Editing an antibody Fv against a bacterial NIPSNAP family protein

The binder covers a surface of this bacterial NIPSNAP family protein where helices lie next to strands, mixing exposed hydrophobic side chains with arginines and glutamates. The structures here are computed, and every effect on binding is a prediction drawn from them rather than a measurement.

Target sequence: MIVEMREYTLHAGKVPEYLRLYEREGLAIQREILGCMVGYYATEVGPAVNQVVHLWAYDSFEDRLRRRAKLAEHPGWQAYVQKMRPMLAAQSNRLMRPAPFFEEELRP

Starting Fv: VH: QVQLVQSGAEVKKPGASVKVSCKASGYIFGDFIFNWVRQAPRQGLEWMGMIVFQFGYPRYAQKFKDRVTMTRDTSTSTVYMELSSLRSEDTAVYYCARNDLDGFPYNFDYWGQGTLVTVSS VL: DIVMTQTPLSLSVTPGQPASISCRSSESLLSSNGNNYLYWYLHKPGQPPQLLIYLASNRFSGVPDRFSGSGSGTDFTLKISRVEAEDVGVYYCMQNLDFTLTFGGGTKVEIK

Structure prediction before any mutation:
Amino acid sequence: MIVEMREYTLHAGKVPEYLRLYEREGLAIQREILGCMVGYYATEVGPAVNQVVHLWAYDSFEDRLRRRAKLAEHPGWQAYVQKMRPMLAAQSNRLMRPAPFFEEELRP
Amino acid sequence: QVQLVQSGAEVKKPGASVKVSCKASGYIFGDFIFNWVRQAPRQGLEWMGMIVFQFGYPRYAQKFKDRVTMTRDTSTSTVYMELSSLRSEDTAVYYCARNDLDGFPYNFDYWGQGTLVTVSS
Amino acid sequence: DIVMTQTPLSLSVTPGQPASISCRSSESLLSSNGNNYLYWYLHKPGQPPQLLIYLASNRFSGVPDRFSGSGSGTDFTLKISRVEAEDVGVYYCMQNLDFTLTFGGGTKVEIK
Repeated sequence: MIVEMREYTLHAGKVPEYLRLYEREGLAIQREILGCMVGYYATEVGPAVNQVVHLWAYDSFEDRLRRRAKLAEHPGWQAYVQKMRPMLAAQSNRLMRPAPFFEEELRP
Repeated sequence: QVQLVQSGAEVKKPGASVKVSCKASGYIFGDFIFNWVRQAPRQGLEWMGMIVFQFGYPRYAQKFKDRVTMTRDTSTSTVYMELSSLRSEDTAVYYCARNDLDGFPYNFDYWGQGTLVTVSS
Repeated sequence: DIVMTQTPLSLSVTPGQPASISCRSSESLLSSNGNNYLYWYLHKPGQPPQLLIYLASNRFSGVPDRFSGSGSGTDFTLKISRVEAEDVGVYYCMQNLDFTLTFGGGTKVEIK
């Protein structure tokens, strides 16, 4: 099992609009196709005030590659990405392994 | 605007290796796949493999998997393809091409200019 | 690797007439999820390959509706209902069943 942490830096003041757009047009699609949302957060207090962090679990690198490609080919997701990308100023990704005591909680 | 700039043409003898670089310039961030595709003289396109840039995870075509290595350097936004044990049939133009894994992964949105590799005895 | 065989190798078409290109794979491209992992590209000299059709039958954004894809399993067809001058180039089918891509040999389309 691997966990991807995705950090999106939005343009100043865009986080509320981003989250509303995501909930309306992207959330259901992404949750269904990727399968395991570990968490989805925005900065409450800190130096990265325009940042959203979200985490996804996959069975393997191959599972991640397949699921993300399937997501990208979805027409509703394509439409969402076209609206979302102008809000995005930067992105950073990290792949991690869950700690052994937490991995059991990520299993369905 | 993103631009992929490849290293220059190379002439090699059979049995040697070649390492081609592909440097991305301009504003680039996100989750990208870089592919290596070659075209031999008067031939079609042939996929050699790809690398997931962010993580350095490669996949190779079966035909090349024992002779090809794909790597990347995140600090210079550069990907590399190394092909060993060269033969005359490896004479081709070698291209790097990018998919945006967060966009549409099989729309190759940017291509390098190509690198001619000539293998002759 | 999955072998992709395209026919014909070239087409010479009168403008406004239909064209049809066949692609056959050595293995089924139909996944258990019901999708056929077959893609069509147009490669014009001096330009990047352009995606036309994804998952066998879906037109990519901005592709004219005179282009259509059909087929399932091992046999696929790209049709151009009325060939125009801008449609000249080399057409490739490509499979991506397991993220090890294979291109067909290409079909050159030219105006008669």

Numbering is sequential along each chain. Binder residues carry VH or VL, and residues without a chain label are the target's. At the start, VH F55 rests against F61, R64 and N93 through L95, while VL F99 covers L65, R66 and A69. Salt bridges join VH D31 to R6 and R64, VH D102 to R6 and R68, VH D100 to R85, and VH R59 to E62.

After VH F29T, in CDR-H1, the binder is predicted to lose affinity relative to the starting design. The phenylalanine lies along L88, A89, A90 and Q91, a stretch that threonine is probably too small to cover. The variant has no dependable pose in which to check this, and the phenylalanine stays.

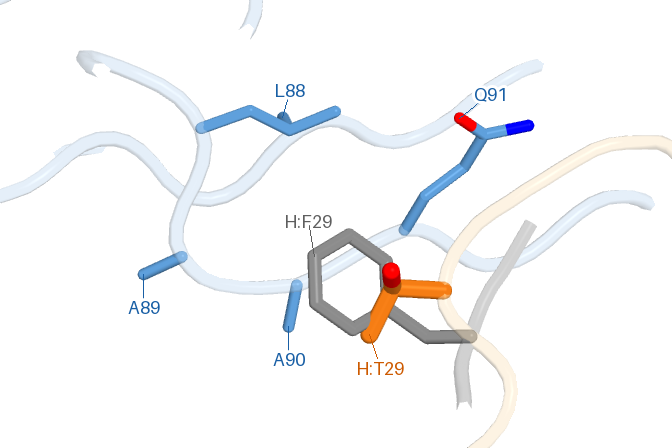
VH F29T beside L88, A89, A90 and Q91, with the old side chain gray, the new one orange and target residues blue. Here and below, any dashes link polar atoms that lie close in one sampled model; the text follows the consensus of the predictions, so the two can differ.

After VH P105V, in CDR-H3, the binder is expected to bind more loosely than the starting design. Proline rests on A72, but the valine variant cannot be positioned on the target with any certainty. Valine, which branches close to the backbone, may fit this part of the loop less well. The edit is set aside.

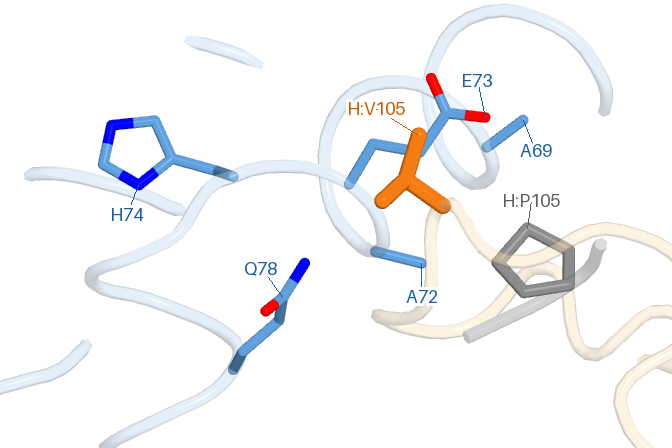
VH P105V laid onto the earlier pose, with A69, A72, E73, H74 and Q78.

In the VH F32L variant, predicted recognition of the target improves over the starting design. Neither side chain at this CDR-H1 position holds a lasting contact with the target, so the effect appears indirect. Hydrogen bonds form from VH Q54 to the N93 backbone, from the VH D102 backbone to R85, and from VL N35 to E73. VH D31 loses both its bridge to R6 and its close approach to acidic E4. This becomes the best design so far.

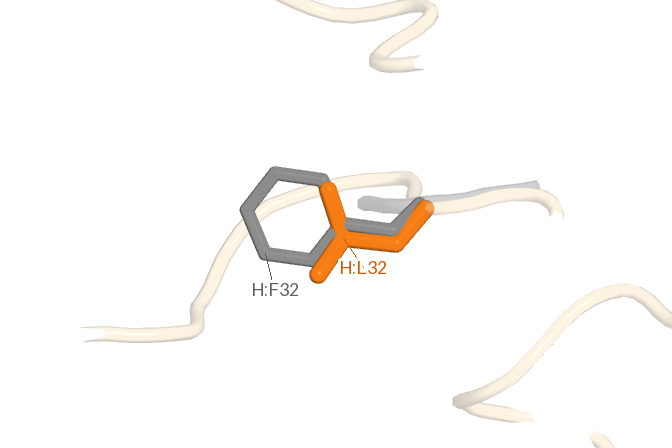
VH F32L, with no target residue near enough to draw.

Applied together to the best design so far, VH D31F, VH Y57K and VH P105Y are predicted to disfavor binding strongly. The original residues, one in each VH CDR, bridge to R64, lean on F61 and touch A72, respectively. The new complex cannot be placed reliably, and no single edit can be blamed. None is kept.

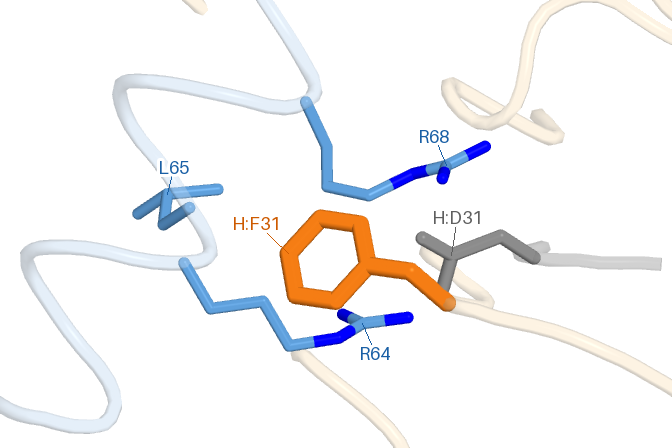
VH D31F with R64, L65 and R68.

After VH F104E, the binder shows a loss in computed affinity relative to the best design so far. The CDR-H3 ring sits against Q78, whereas glutamate only grazes Q82, and the recently gained hydrogen bonds to N93 and R85 disappear. Trading a packing surface for an unpaired charge probably explains the loss, and the edit is dropped.

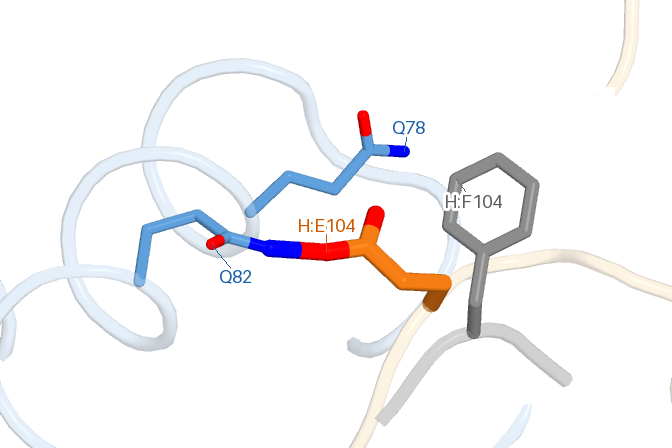
VH F104E with Q78 and Q82.

After VL Y37F, in CDR-L1, the binder is expected to bind tighter. Removing the hydroxyl costs a hydrogen bond to E73, but the ring remains against that residue. VL S31 now bonds to E73 and VL N33 to the K70 backbone, suggesting that the loop settles better around phenylalanine. The edit is carried forward.

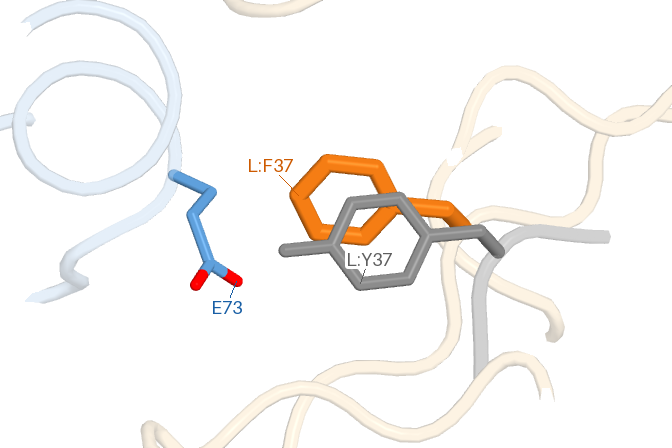
VL Y37F beside E73.

In the VH G103K variant, modelled recognition is poorer than in the best design so far. This CDR-H3 glycine skims V81 and R85, and lysine finds no consistent partner. The VH D102 backbone bond to R85 and a VL N33 bond to E73 are lost, although VH D31 regains R6. A positive side chain near R85 may displace the loop, and the edit is discarded.

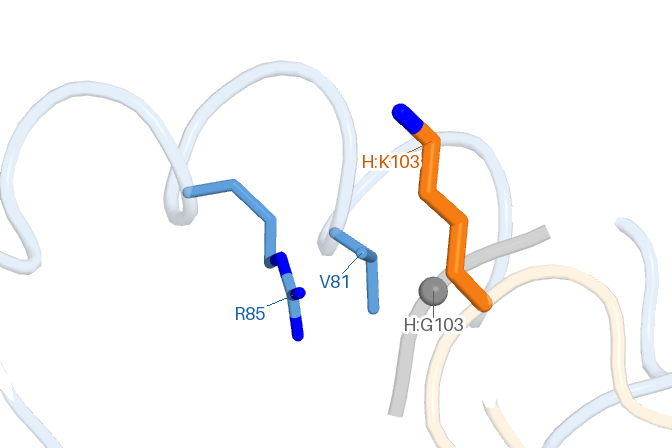
VH G103K with V81 and R85.

Applied as a set, VH F55R, VH D100N and VH D102G strongly disfavor predicted binding. Together these remove the CDR-H2 ring lying between F61 and L95 and the CDR-H3 charges paired with R85, R6 and R68. No trustworthy pose emerges. Any of these losses could matter, but their shares cannot be separated, and all three edits are dropped.

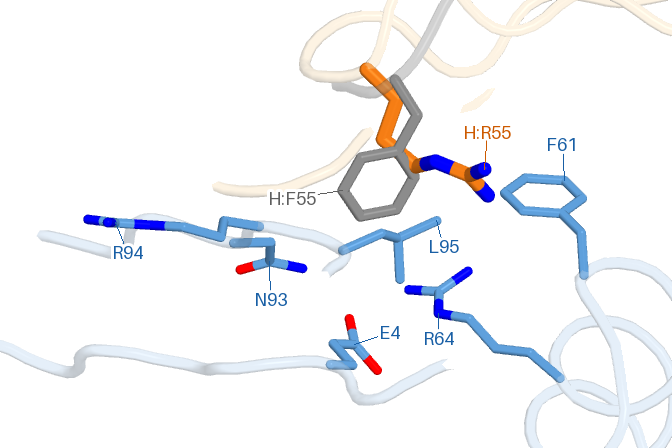
VH F55R laid onto the earlier pose, with E4, F61, R64, N93, R94 and L95.

After VH P105Y alone, the binder is predicted to roughly match the best design so far in affinity. Proline by now rests against E73 and Q78, and tyrosine against A72 and E73, apparently an even trade. This suggests that the earlier triple containing this edit suffered mainly from VH D31F, VH Y57K or both. Proline is retained.

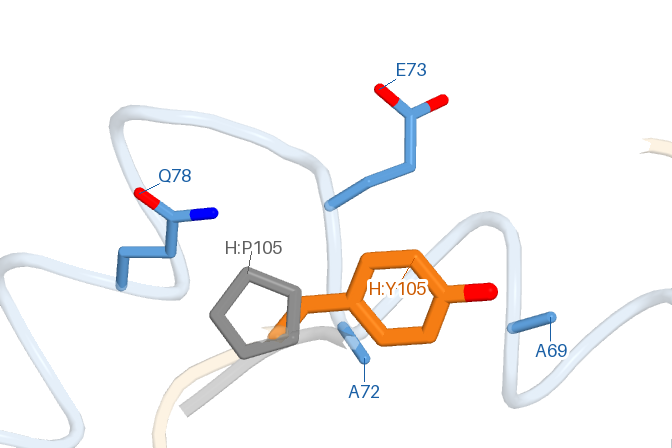
VH P105Y with A69, A72, E73 and Q78.

After VL S32A, in CDR-L1, the binder is expected to bind about as before. Serine hydrogen-bonds to K70, while alanine just brushes it. Such a bond may be worth little when water can replace it. The edit is not adopted.

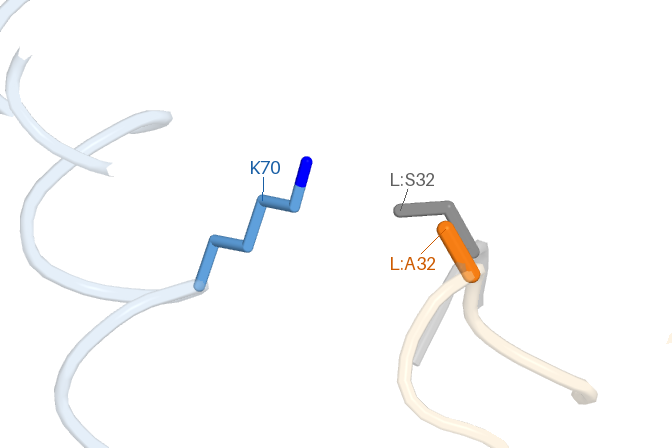
VL S32A beside K70.

In the VH P105R variant, predicted recognition is poorer. Arginine makes only glancing contact with A69, A72, E73 and Q78, forming no salt bridge, and VL N33 no longer rests on K70. The position seems to reward the close packing that proline and tyrosine achieve, which arginine and presumably valine do not. Proline again stays.

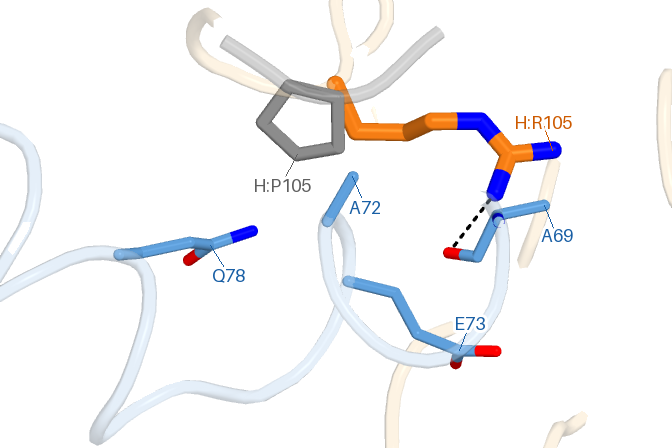
VH P105R with A69, A72, E73 and Q78.

Applied to the best design so far, VH Y106R is predicted to favor binding. The CDR-H3 tyrosine lies against A69 and bonds to its backbone, whereas arginine forms a salt bridge with E73. VH L101 also settles onto L65 and R68, and VH D31 bridges to R6. These gains appear to outweigh losing two links to R85 and the contact between VH V52 and F61. The arginine is kept.

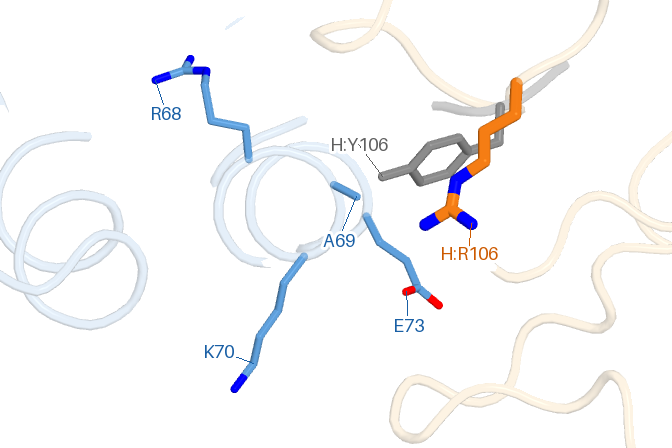
VH Y106R with R68, A69, K70 and E73.

After VH I28T, the binder shows a large loss in modelled affinity, and the edit is dropped. Neither residue at this CDR-H1 position engages the target steadily. Elsewhere, VH D31 loses R6 and VH L101 loses L65, while contacts appear with A89, R85 and K70. This mixed exchange does not explain so large a loss.

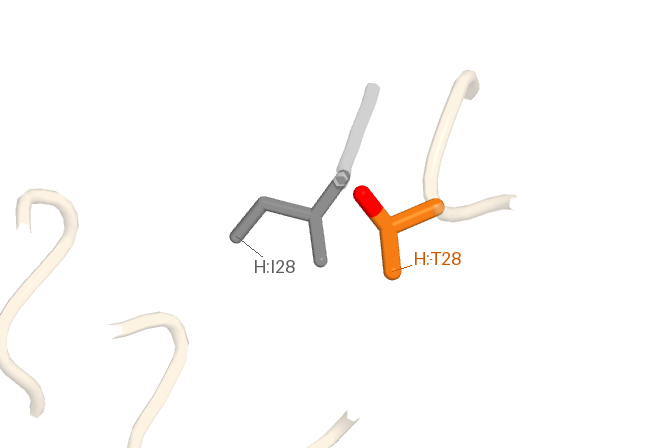
VH I28T, with no target residue near enough to draw.

After VH D102T, the binder is predicted to bind more loosely. Aspartate pairs with both R6 and R68, while threonine only grazes R68 and A72. VH V52 returns to F61, but that seems poor compensation for removing a negative charge from a basic patch. The aspartate stays.

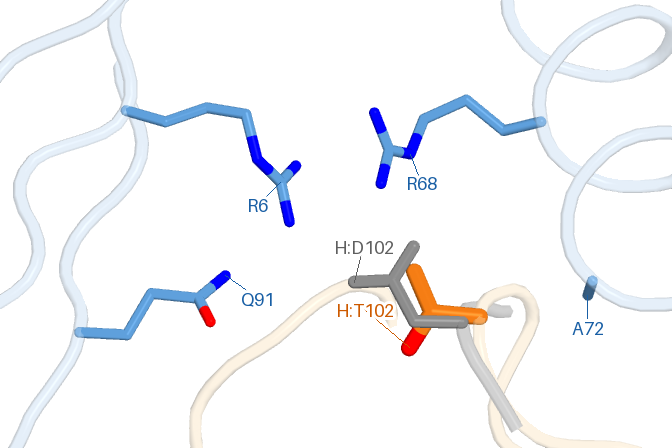
VH D102T with R6, R68, A72 and Q91.

In the variant combining VH L101G, VH D102I and VH F104M, computed recognition is far poorer. Glycine gives up the leucine's hold on L65, R68 and A69. Isoleucine reaches L65 but cannot bridge to the arginines, and methionine keeps E73 without Q78. VL N35 also loses its bond to E73. The missing aspartate probably contributes, as in the previous variant, and the set is discarded.

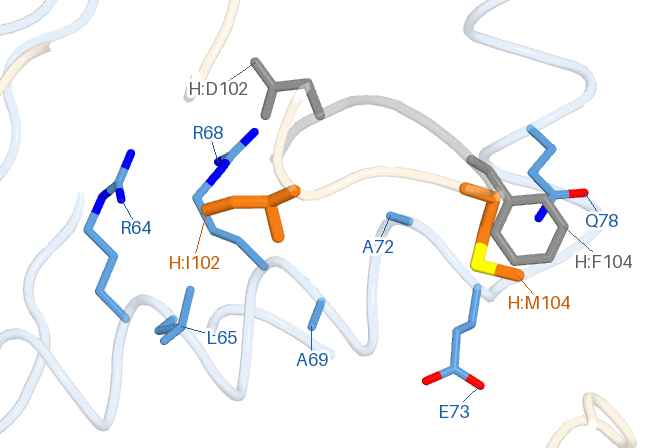
VH D102I and VH F104M, with the old binder laid onto the new pose, near L65, R68, E73 and Q78.

Applied together, VH D31E, VH G103I and VL N33L are predicted to favor binding. The longer acid keeps the R64 bridge and adds a hydrogen bond to N93, though it gives up R6 and R68 and remains near E4. Isoleucine, like glycine before it, merely skims A72. Leucine extends the CDR-L1 contact from E73 to H74. Elsewhere, VH Q54 bonds to N93 and VH D102 loses R6. No edit can be credited individually, and all three go forward.

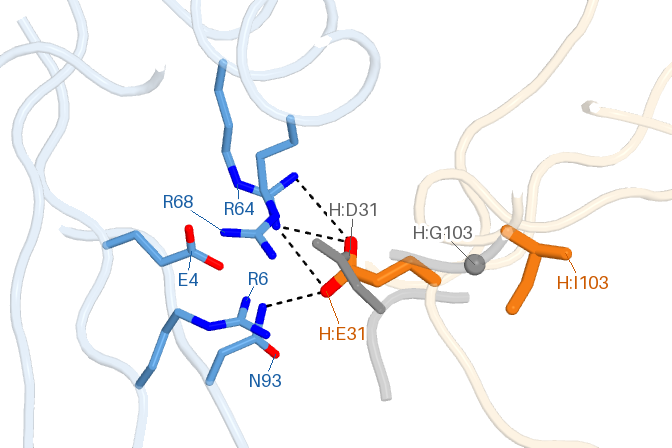
VH D31E and VH G103I with E4, R6, R64, R68 and N93.

After the reversion VH R106Y, the binder is expected to show a large loss in affinity relative to the best design so far. Arginine now only brushes A69 and E73, and tyrosine makes no stable contact. VH L101 leaves L65 and VH Q54 loses its bond to N93. Both exchanges at this position link arginine to the VH L101 contact with L65, so it may help shape CDR-H3. The arginine stays.

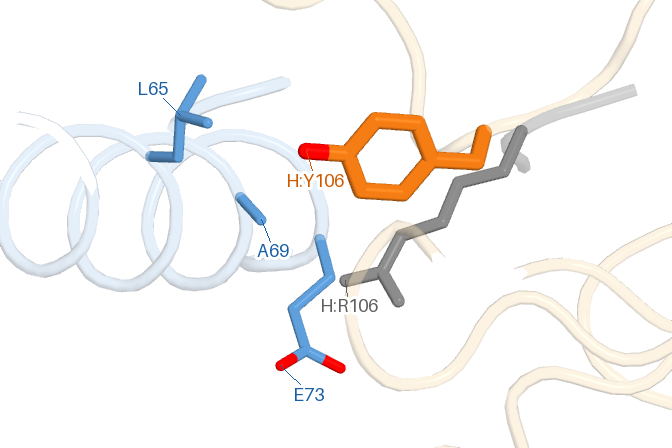
VH R106Y with L65, A69 and E73.

The best design overall carries VH D31E, VH F32L, VH G103I, VH Y106R, VL N33L and VL Y37F. It is predicted to bind far better than the start, with a confidently modelled interface.

Final Fv: VH: QVQLVQSGAEVKKPGASVKVSCKASGYIFGELIFNWVRQAPRQGLEWMGMIVFQFGYPRYAQKFKDRVTMTRDTSTSTVYMELSSLRSEDTAVYYCARNDLDIFPRNFDYWGQGTLVTVSS VL: DIVMTQTPLSLSVTPGQPASISCRSSESLLSSLGNNFLYWYLHKPGQPPQLLIYLASNRFSGVPDRFSGSGSGTDFTLKISRVEAEDVGVYYCMQNLDFTLTFGGGTKVEIK

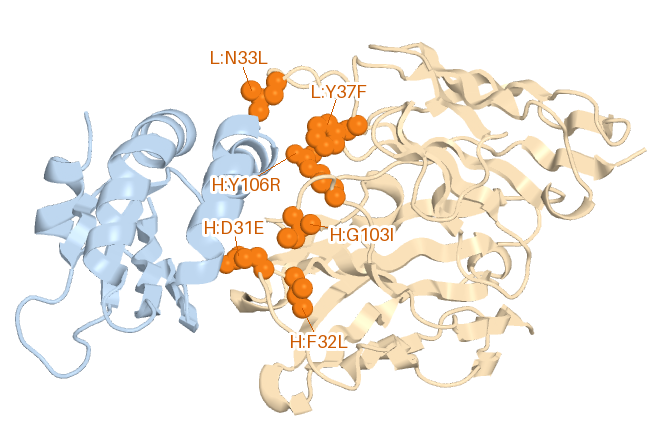
The final complex, with the target pale blue, the binder pale orange and side chains that differ from the start as orange spheres.

Against this target, the predictions favor hydrophobic cover flanked by complementary charges. VH V52, VH F55 and VH Y57 gather around F61, while VH L101 and VL F99 cover L65 and A69. Acids at VH 31 and VH 102 meet R64 and R68, VH R59 meets E62, and VH Q54 bonds to N93. Around E73, the favored arrangement combines hydrogen bonds from VL S31 and VL N35 with nonpolar contact from VL L33, VL F37 and VH F104.

The predictions also favor phenylalanine at VH 29, proline or tyrosine at VH 105, and arginine at VH 106. They argue against neutralizing VH D102 or introducing lysine at VH 103, glutamate at VH 104, or valine or arginine at VH 105. Positions without steady contacts deserve equal care, since predicted binding is better with leucine at VH 32 and much better with isoleucine retained at VH 28.